# Fitting a minibinder to a TonB C-terminal domain

How can a small protein satisfy charged side chains, oily patches and an exposed strand backbone all at once? That is the problem posed by this site on a TonB C-terminal domain-containing protein from Chitinophagaceae, where an arginine-rich helical face lies beside a strand.

Target sequence: MKTSTLLAALLLIFNLSTFARSSSEDKPVAAPKAALVAPAYRGGDRAHNAFRMEILNKMIRAAVQQQLPAGSYNVVLRFDVDSRGNVSNVQASSGNGFGLEEKAIELFRKSARWTPAQKGGQSIKASHSEHFRFEVM

Starting 84-residue minibinder: QIIPINAFLGKDFERAEKAKKSKSKALKKVIREMIILNNIYNLLKLYFEDKGIDDEDLKEKVEDIFFDKYEELDKKYNEYLKKQ

Computed backbone of the complex, before any changes:
């Protein structure tokens, strides 16, 4: 496995929503190499943001009901998207507490709207992450 | 008692943090407007649920208005970022 491929895979694990920056590394002459395309939410950016706000809204309701202390809350989920776009292995990599991670996992498992990762034009299983951030003032 | 809460979509949090270090008043204003818009929409969704408002046509129209404006502000942010 090439060093640049390892770096791409590591970035894939931590924040694939920002992996679009890899486009600055494009080398058209080297395009036949197995470029990795991260999983994407099906339906485009609006559908993705609508899904994020739905989860955020339910988490914020829980935060209000439980009177969470003032502070910044960042719930981070890691999950796998298989070659058919199915989500599995949804796990929290954050620890905000107050049941936030458990609630986010429950809500996120209803997500079946992913385009799988691509490598050399082939769909492959890959890990992906999502962040749900809010502040209680 | 109402607890003020900021909701961050997509890149909103990173943009807000970056704007704190920027000298561009335009960038600061756009991201502030995006955060306020997010908060208003989130509060409306909570209000609809609390009042048992289940008019799906109304909810869809409100969502469309929100995302039309959010996407307009997203474009403005990117335009101002290029000028920085």
């Amino acid at each position: 496995m090439k060093t640049s491929t390892l770096l791409a895979a590591l970035l894939l694990i931590f924040n694939l929503s920002t992996f679009a920056r890899s486009s600055s590394e494009d080398k058209p002459v080297a395009a036949p190499k197995a470029a990795l395309v991260a999983p994407a939410y099906r339906g485009g950016d609006r559908a993705h943001n609508a899904f994020r706000m739905e989860i955020l809204n339910k988490m914020i309701r829980a935060a209000v009901q439980q009177q969470l202390p003032a502070g910044s809350y960042n719930v981070v989920l890691r999950f796998d998207v298989d070659s058919r776009g199915n989500v599995s292995n949804v796990q929290a990599s954050s620890g905000n507490g107050f049941g936030l991670e458990e609630k986010a996992i429950e809500l996120f498992r209803k997500s079946a709207r992913w385009t799988p990762a691509q490598k050399g034009g082939q769909s492959i299983k890959a890990s992906h992450s999502e962040h749900f951030r809010f502040e209680v003032m | 008692q109402i607890i003020p809460i900021n909701a961050f979509l997509g890149k909103d949090f990173e943009r807000a943090e970056k704007a704190k270090k920027s000298k561009s008043k335009a960038l600061k204003k756009v991201i502030r407007e995006m955060i306020i818009l997010n908060n208003i929409y989130n509060l409306l969704k909570l209000y609809f649920e609390d009042k048992g408002i289940d008019d799906e046509d109304l909810k869809e129209k409100v969502e469309d208005i929100f995302f039309d404006k959010y996407e307009e502000l997203d474009k403005k942010y990117n335009e101002y970022l290029k000028k920085q």

All structures and outcomes here are computed predictions, and real binding may differ. Each round changes the best binder so far, called the parent sequence.

## Round 1: Ala7Lys and Phe8Leu

What would you anticipate from Ala7Lys with Phe8Leu? A large predicted decline, so the parent stays.

In the binder's strand, Phe8 pairs its backbone with target Arg133 and lies against Phe134 and Glu135, while Ala7 grazes a mostly oily patch. Lysine may suit that patch poorly, but the variant cannot be placed reliably.

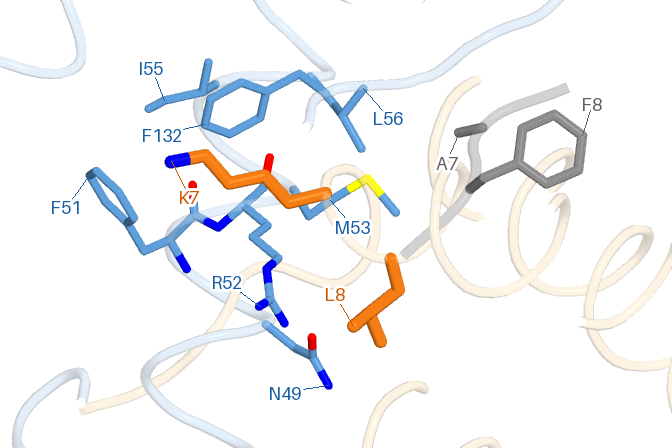
Ala7Lys and Phe8Leu are overlaid on the parent's pose, with old side chains gray, new ones orange and target residues, including Met53 and Leu56, blue. The close-ups each come from a single predicted structure, whose polar contacts are dashed; a bond that most other predictions lack is treated as absent in the text.

## Round 2: Lys45Thr and Tyr70Leu

Do Lys45Thr and Tyr70Leu favour or disfavour binding? They are predicted to disfavour it strongly and are dropped.

In the binder's second helix, Thr45 hydrogen-bonds to target Asn57, where lysine rested. In the third, position 70 loses a faint contact with target Asn49. The binder shifts, giving up backbone hydrogen bonds to target Asn57 and Arg61, which may outweigh the new bond.

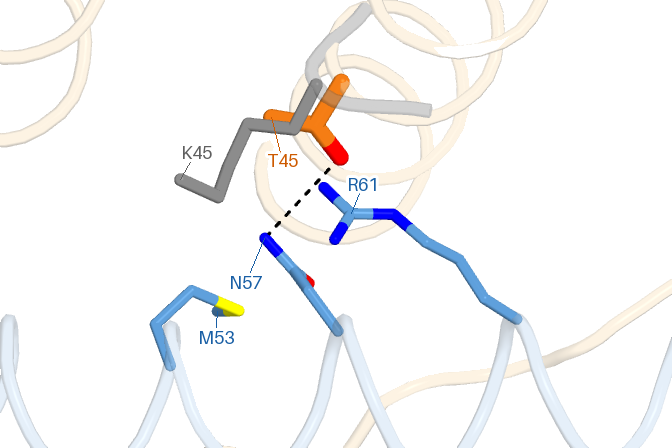
Lys45Thr is shown with target Met53, Asn57 and Arg61.

## Round 3: Leu46Ile and Phe67Thr

How would a binder carrying Leu46Ile and Phe67Thr fare? Likely far worse than the parent sequence, which is retained.

Binder Leu46 normally rests against target Asn57 and Arg61, and Phe67 covers target Arg46, Asn49 and Ala50. No dependable pose emerges. Both replacements branch near the backbone, which could strain their helices.

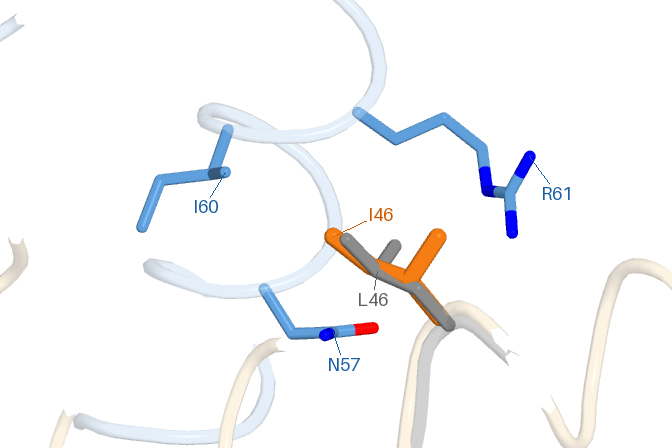
Leu46Ile is overlaid on the parent's pose beside target Asn57, Ile60 and Arg61.

## Round 4: Leu46Tyr and Asp50Asn

Is binding lost with Leu46Tyr and Asp50Asn? Yes, predicted binding falls sharply, and neither is kept.

Binder Tyr46 still meets target Arg61 but loses leucine's backbone hydrogen bond to it and its contact with target Asn57. Neutral Asn50 cannot replace aspartate's salt bridge to that arginine, a plausible cost as the binder shifts.

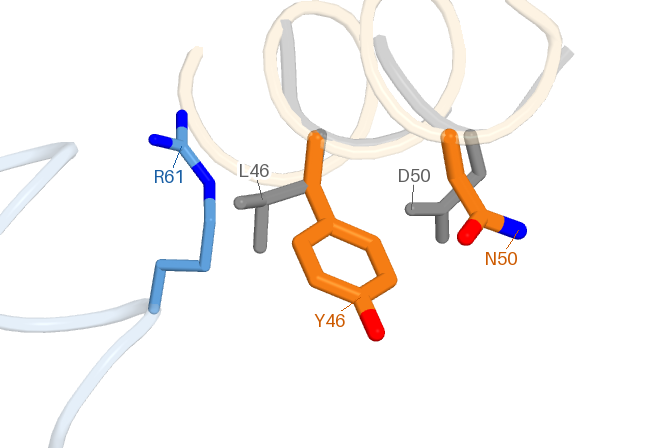
Leu46Tyr and Asp50Asn appear near target Arg61, with the parent overlaid on the new pose.

## Round 5: Asn38Leu and Glu71Arg

Where does the variant with Asn38Leu and Glu71Arg stand? Far behind the parent sequence in predicted binding, so it is discarded.

Binder Leu38 only brushes target Met53, which asparagine lay against. Arg71 loses glutamate's salt bridge to target Arg46 and merely grazes target Glu25. Repulsion between the arginines may contribute.

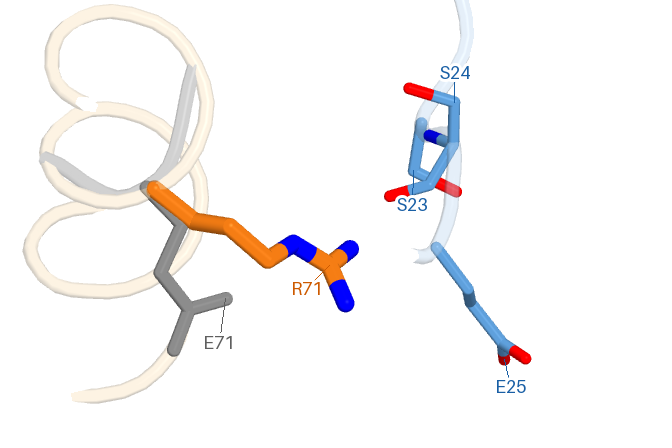
Glu71Arg appears near target Ser23, Ser24 and Glu25, with the parent overlaid on the new pose.

## Round 6: Leu9Ala, Asp64Asn and Phe67Leu

Is there any reason to worry about Leu9Ala, Asp64Asn and Phe67Leu? Yes, binding is predicted to worsen greatly, so the parent stays.

Binder loop position 9 trades target Met53 for Leu56 and Phe132. Position 64's salt bridge to target Arg46 becomes a hydrogen bond, and position 67 loses target Asn49. The third helix's hold plausibly loosens, and the shifted binder also loses backbone pairing with target Met137.

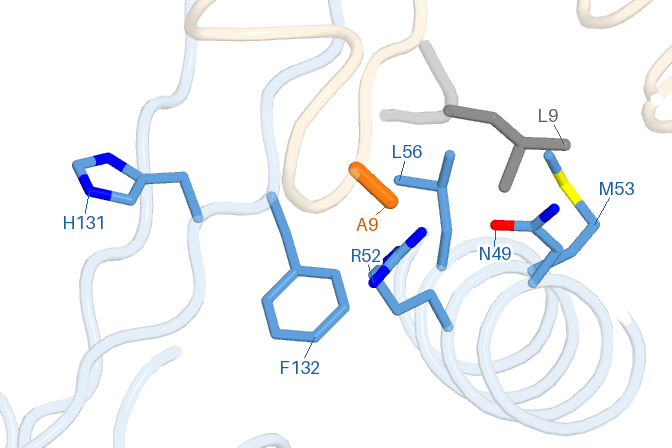
Leu9Ala is shown among target Arg52, Met53, Leu56 and Phe132.

## Round 7: Ile5Lys, Phe8Gln and Glu49Asp

What would you expect from Ile5Lys, Phe8Gln and Glu49Asp? A steep predicted decline, and all are dropped.

In the parent, Ile5 nestles against target Ile60, Phe134 and Val136, Phe8 follows the target's strand, and Glu49 forms a salt bridge with target Arg61. The variant sits differently, with no lasting contact from any replacement. Making the strand's oily side chains polar may be responsible.

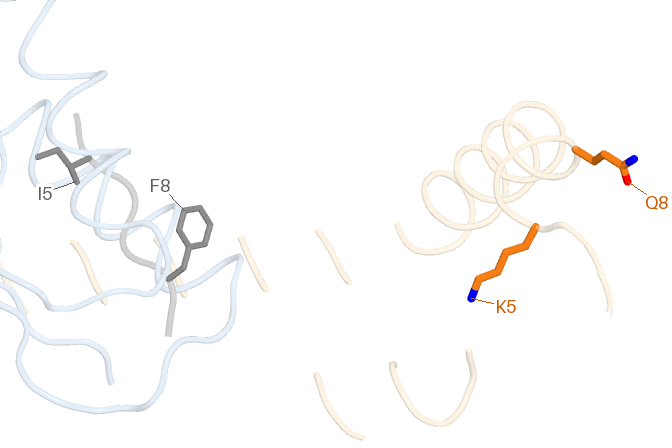
Ile5Lys and Phe8Gln appear with the parent overlaid on the new pose and no target residue close enough to draw.

## Round 8: Asn6Leu and Glu71Ala

Do Asn6Leu and Glu71Ala help or hinder binding? They are predicted to hinder it severely and are not kept.

Leucine cannot make binder Asn6's side-chain hydrogen bond to target Glu135, nor can alanine make Glu71's salt bridge to target Arg46. Either loss could matter, but no trustworthy pose is available.

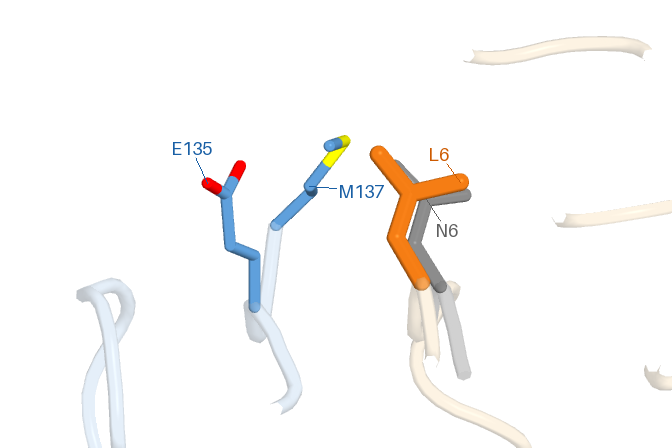
Asn6Leu is shown with target Glu135 and Met137.

## Round 9: Phe8Met, Phe13Glu and Tyr41Leu

Were the binder to carry Phe8Met, Phe13Glu and Tyr41Leu, how would it fare? Likely much worse than the parent sequence, which stands.

The binder gives up rings that lie against target Arg133 (Phe8 and the first helix's Phe13) and target Met53 (Tyr41). Their broad faces may be missed, though the variant's placement is too uncertain to tell.

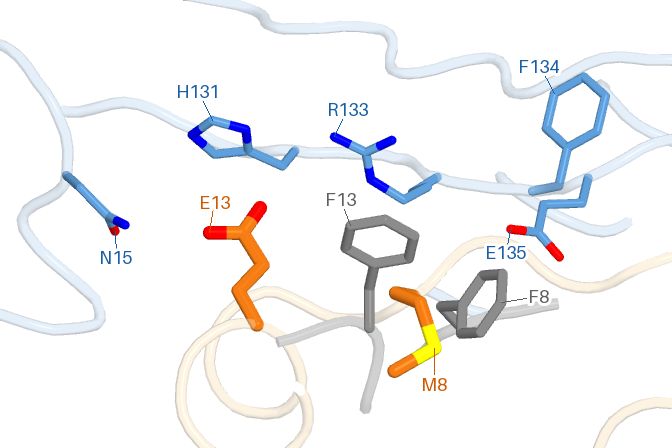
Phe8Met and Phe13Glu are overlaid on the parent's pose near target Arg133, Phe134 and Glu135.

## Round 10: Leu9Met, Phe13Ile and Asp50Trp

Do Leu9Met, Phe13Ile and Asp50Trp cost any binding? Yes, a great deal in the prediction, so they are set aside.

Binder Met9 adds contact with target Asn49, and Ile13 with target His131 and Phe132. However, Trp50 forfeits the salt bridge to target Arg61, and the shifted binder's strand loses contacts with target Phe134 and Val136. The additions apparently cannot compensate.

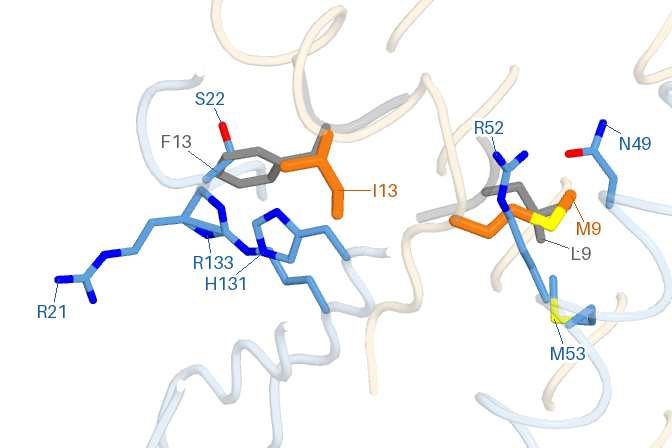
Leu9Met and Phe13Ile appear near target Asn49, Arg52, Met53 and Arg133, with the parent overlaid on the new pose.

## Round 11: Gly10Glu, Phe13Tyr and Leu46Lys

Where do Gly10Glu, Phe13Tyr and Leu46Lys leave the binder? Far behind in predicted binding, so the parent sequence remains.

With no reliable pose, explanations are tentative. Binder Gly10 skims target Asn49 and Arg52 from a loop that may need its flexibility. Tyr13 adds a hydroxyl to the ring that met target Arg133, and Lys46 puts positive charge where leucine met target Arg61.

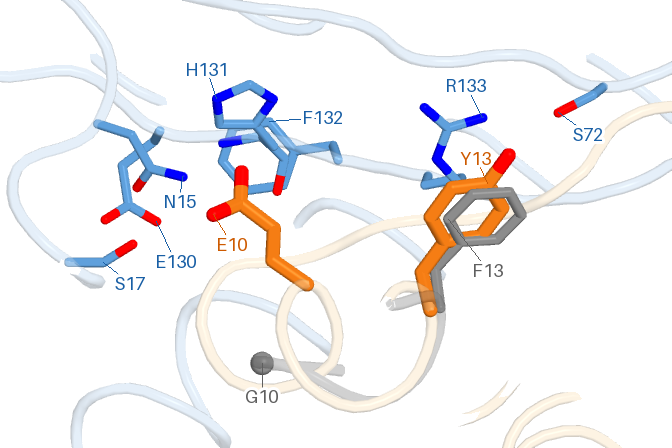
Gly10Glu and Phe13Tyr are overlaid on the parent's pose near target His131, Phe132 and Arg133.

## Round 12: Phe13Leu, Glu49Ser and Phe67Trp

Should Phe13Leu, Glu49Ser and Phe67Trp concern us? Yes, modelled binding is much worse, and none is kept.

Binder Leu13 retains contact with target Arg133, and the larger Trp67 additionally reaches target Met53. But the pose moves, and binder positions 49 and 50 lose their salt bridges to target Arg61, possibly the greater effect.

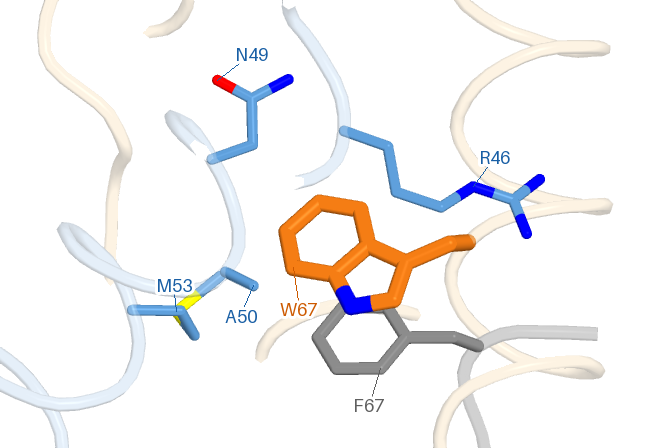
Phe67Trp is shown with target Arg46, Asn49, Ala50 and Met53.

## Round 13: Leu43Met and Glu63Lys

What would you anticipate from Leu43Met with Glu63Lys? A predicted improvement, and this variant becomes the parent sequence.

Before and after, binder position 43 has no lasting target contact and position 63 only grazes target Ala50. Elsewhere, binder Lys45 gains a salt bridge to target Glu54, while Pro4 loses its packing against target Met137 and Asn6 its side-chain bond to target Glu135. The changed residues' own contacts do not explain the gain, which may be indirect.

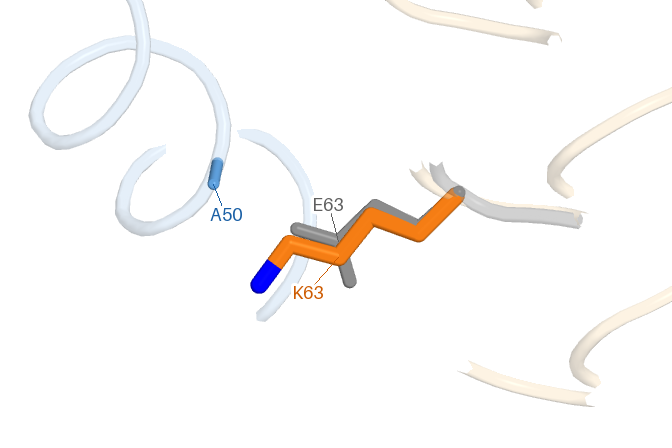
Glu63Lys appears near target Ala50, with the earlier binder overlaid on the new pose.

## Round 14: Ile5Glu and Phe67Tyr

Do Ile5Glu and Phe67Tyr favour or disfavour binding? They are expected to disfavour it heavily and are dropped.

The binder adopts another pose. Its Glu5 leaves the oily patch that isoleucine occupied, and Tyr67 moves from the target's helix to its strand, at Glu135 and Met137. As in round 7, the cost of burying a charge is a plausible cause.

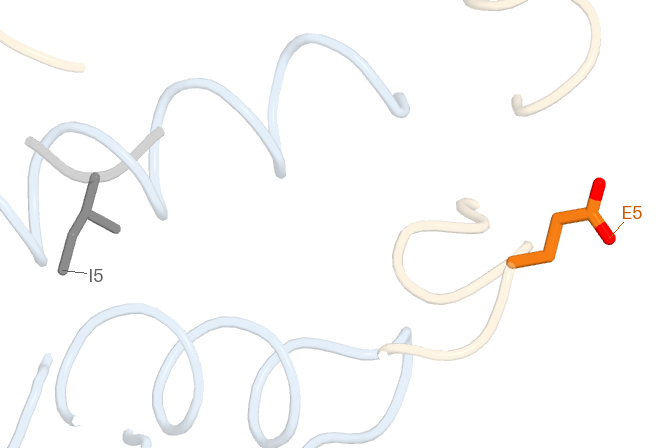
Ile5Glu appears with the parent overlaid on the new pose and no target residue close enough to draw.

## Round 15: Ile5Lys and Glu71Asp

How would the binder fare with Ile5Lys and Glu71Asp? Likely far worse than the parent sequence, which is retained.

Binder Asp71 preserves the salt bridge to target Arg46. Lys5 abandons the oily patch and pairs its backbone with target Glu135, while binder Pro4 and Asn6 lose their backbone partners. The strand seems to slip out of register, which casts suspicion on lysine without isolating it.

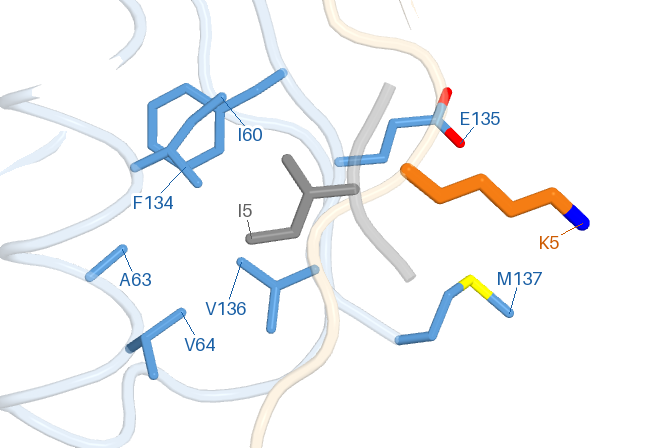
Ile5Lys is shown among target Ile60, Phe134, Glu135, Val136 and Met137.

## Round 16: Pro4Ile, Ala7Val and Asn42Phe

Is binding lost with Pro4Ile, Ala7Val and Asn42Phe? No, it is predicted to improve, and all are kept.

Binder Ile4 maintains the backbone pairing with target Met137, and Val7 reaches target Leu56 as well as Met53. Phe42 gives up a side-chain hydrogen bond to target Asn57, keeps the backbone one, and spreads over target Met53, Asn57 and Ile60. Binder Gly10 gains a backbone bond to target Asn49, although Ile5 loses target Phe134 and Val136. Fuller coverage of the target helix's oily face may explain the gain, but no single change can be credited.

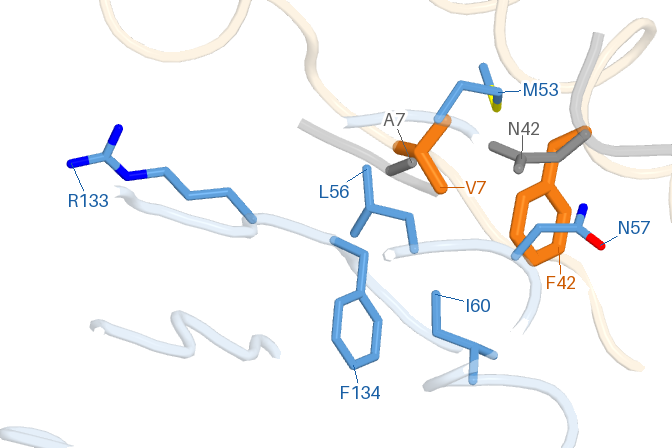
Asn42Phe and Ala7Val are shown with target Met53, Leu56, Asn57 and Ile60.

## The resulting design

The best design overall comes from round 16 and carries Pro4Ile, Ala7Val, Asn42Phe, Leu43Met and Glu63Lys.

Final sequence: QIIIINVFLGKDFERAEKAKKSKSKALKKVIREMIILNNIYFMLKLYFEDKGIDDEDLKEKVKDIFFDKYEELDKKYNEYLKKQ

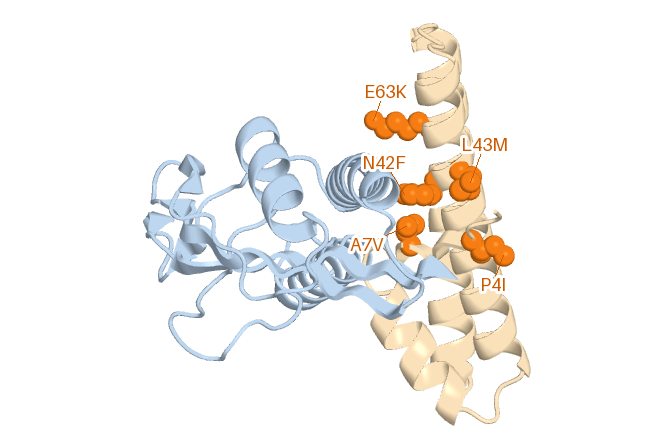
The whole final complex shows the target in pale blue, the binder in pale orange and side chains that differ from the start as orange spheres.

## What this target wants

The predictions favour a binder strand whose positions 4, 6 and 8 pair with the backbone of target Met137, Glu135 and Arg133. They favour nonpolar side chains at binder positions 5, 7, 9 and 42 over target Met53, Leu56 and Ile60, with aromatic rings retained at binder positions 8, 13, 41 and 67.

Around this core, they favour complementary charge: binder Asp64, Asp68 and Glu71 facing target Arg46, binder Glu49 and Asp50 alongside Leu46 at target Arg61, and binder Lys45 opposite target Glu54.

Because the changes come in groups, these preferences are inferences. The predictions argue against charge at binder position 5, against removing the acids that face the arginines, and against accepting extra contacts that displace the paired strand.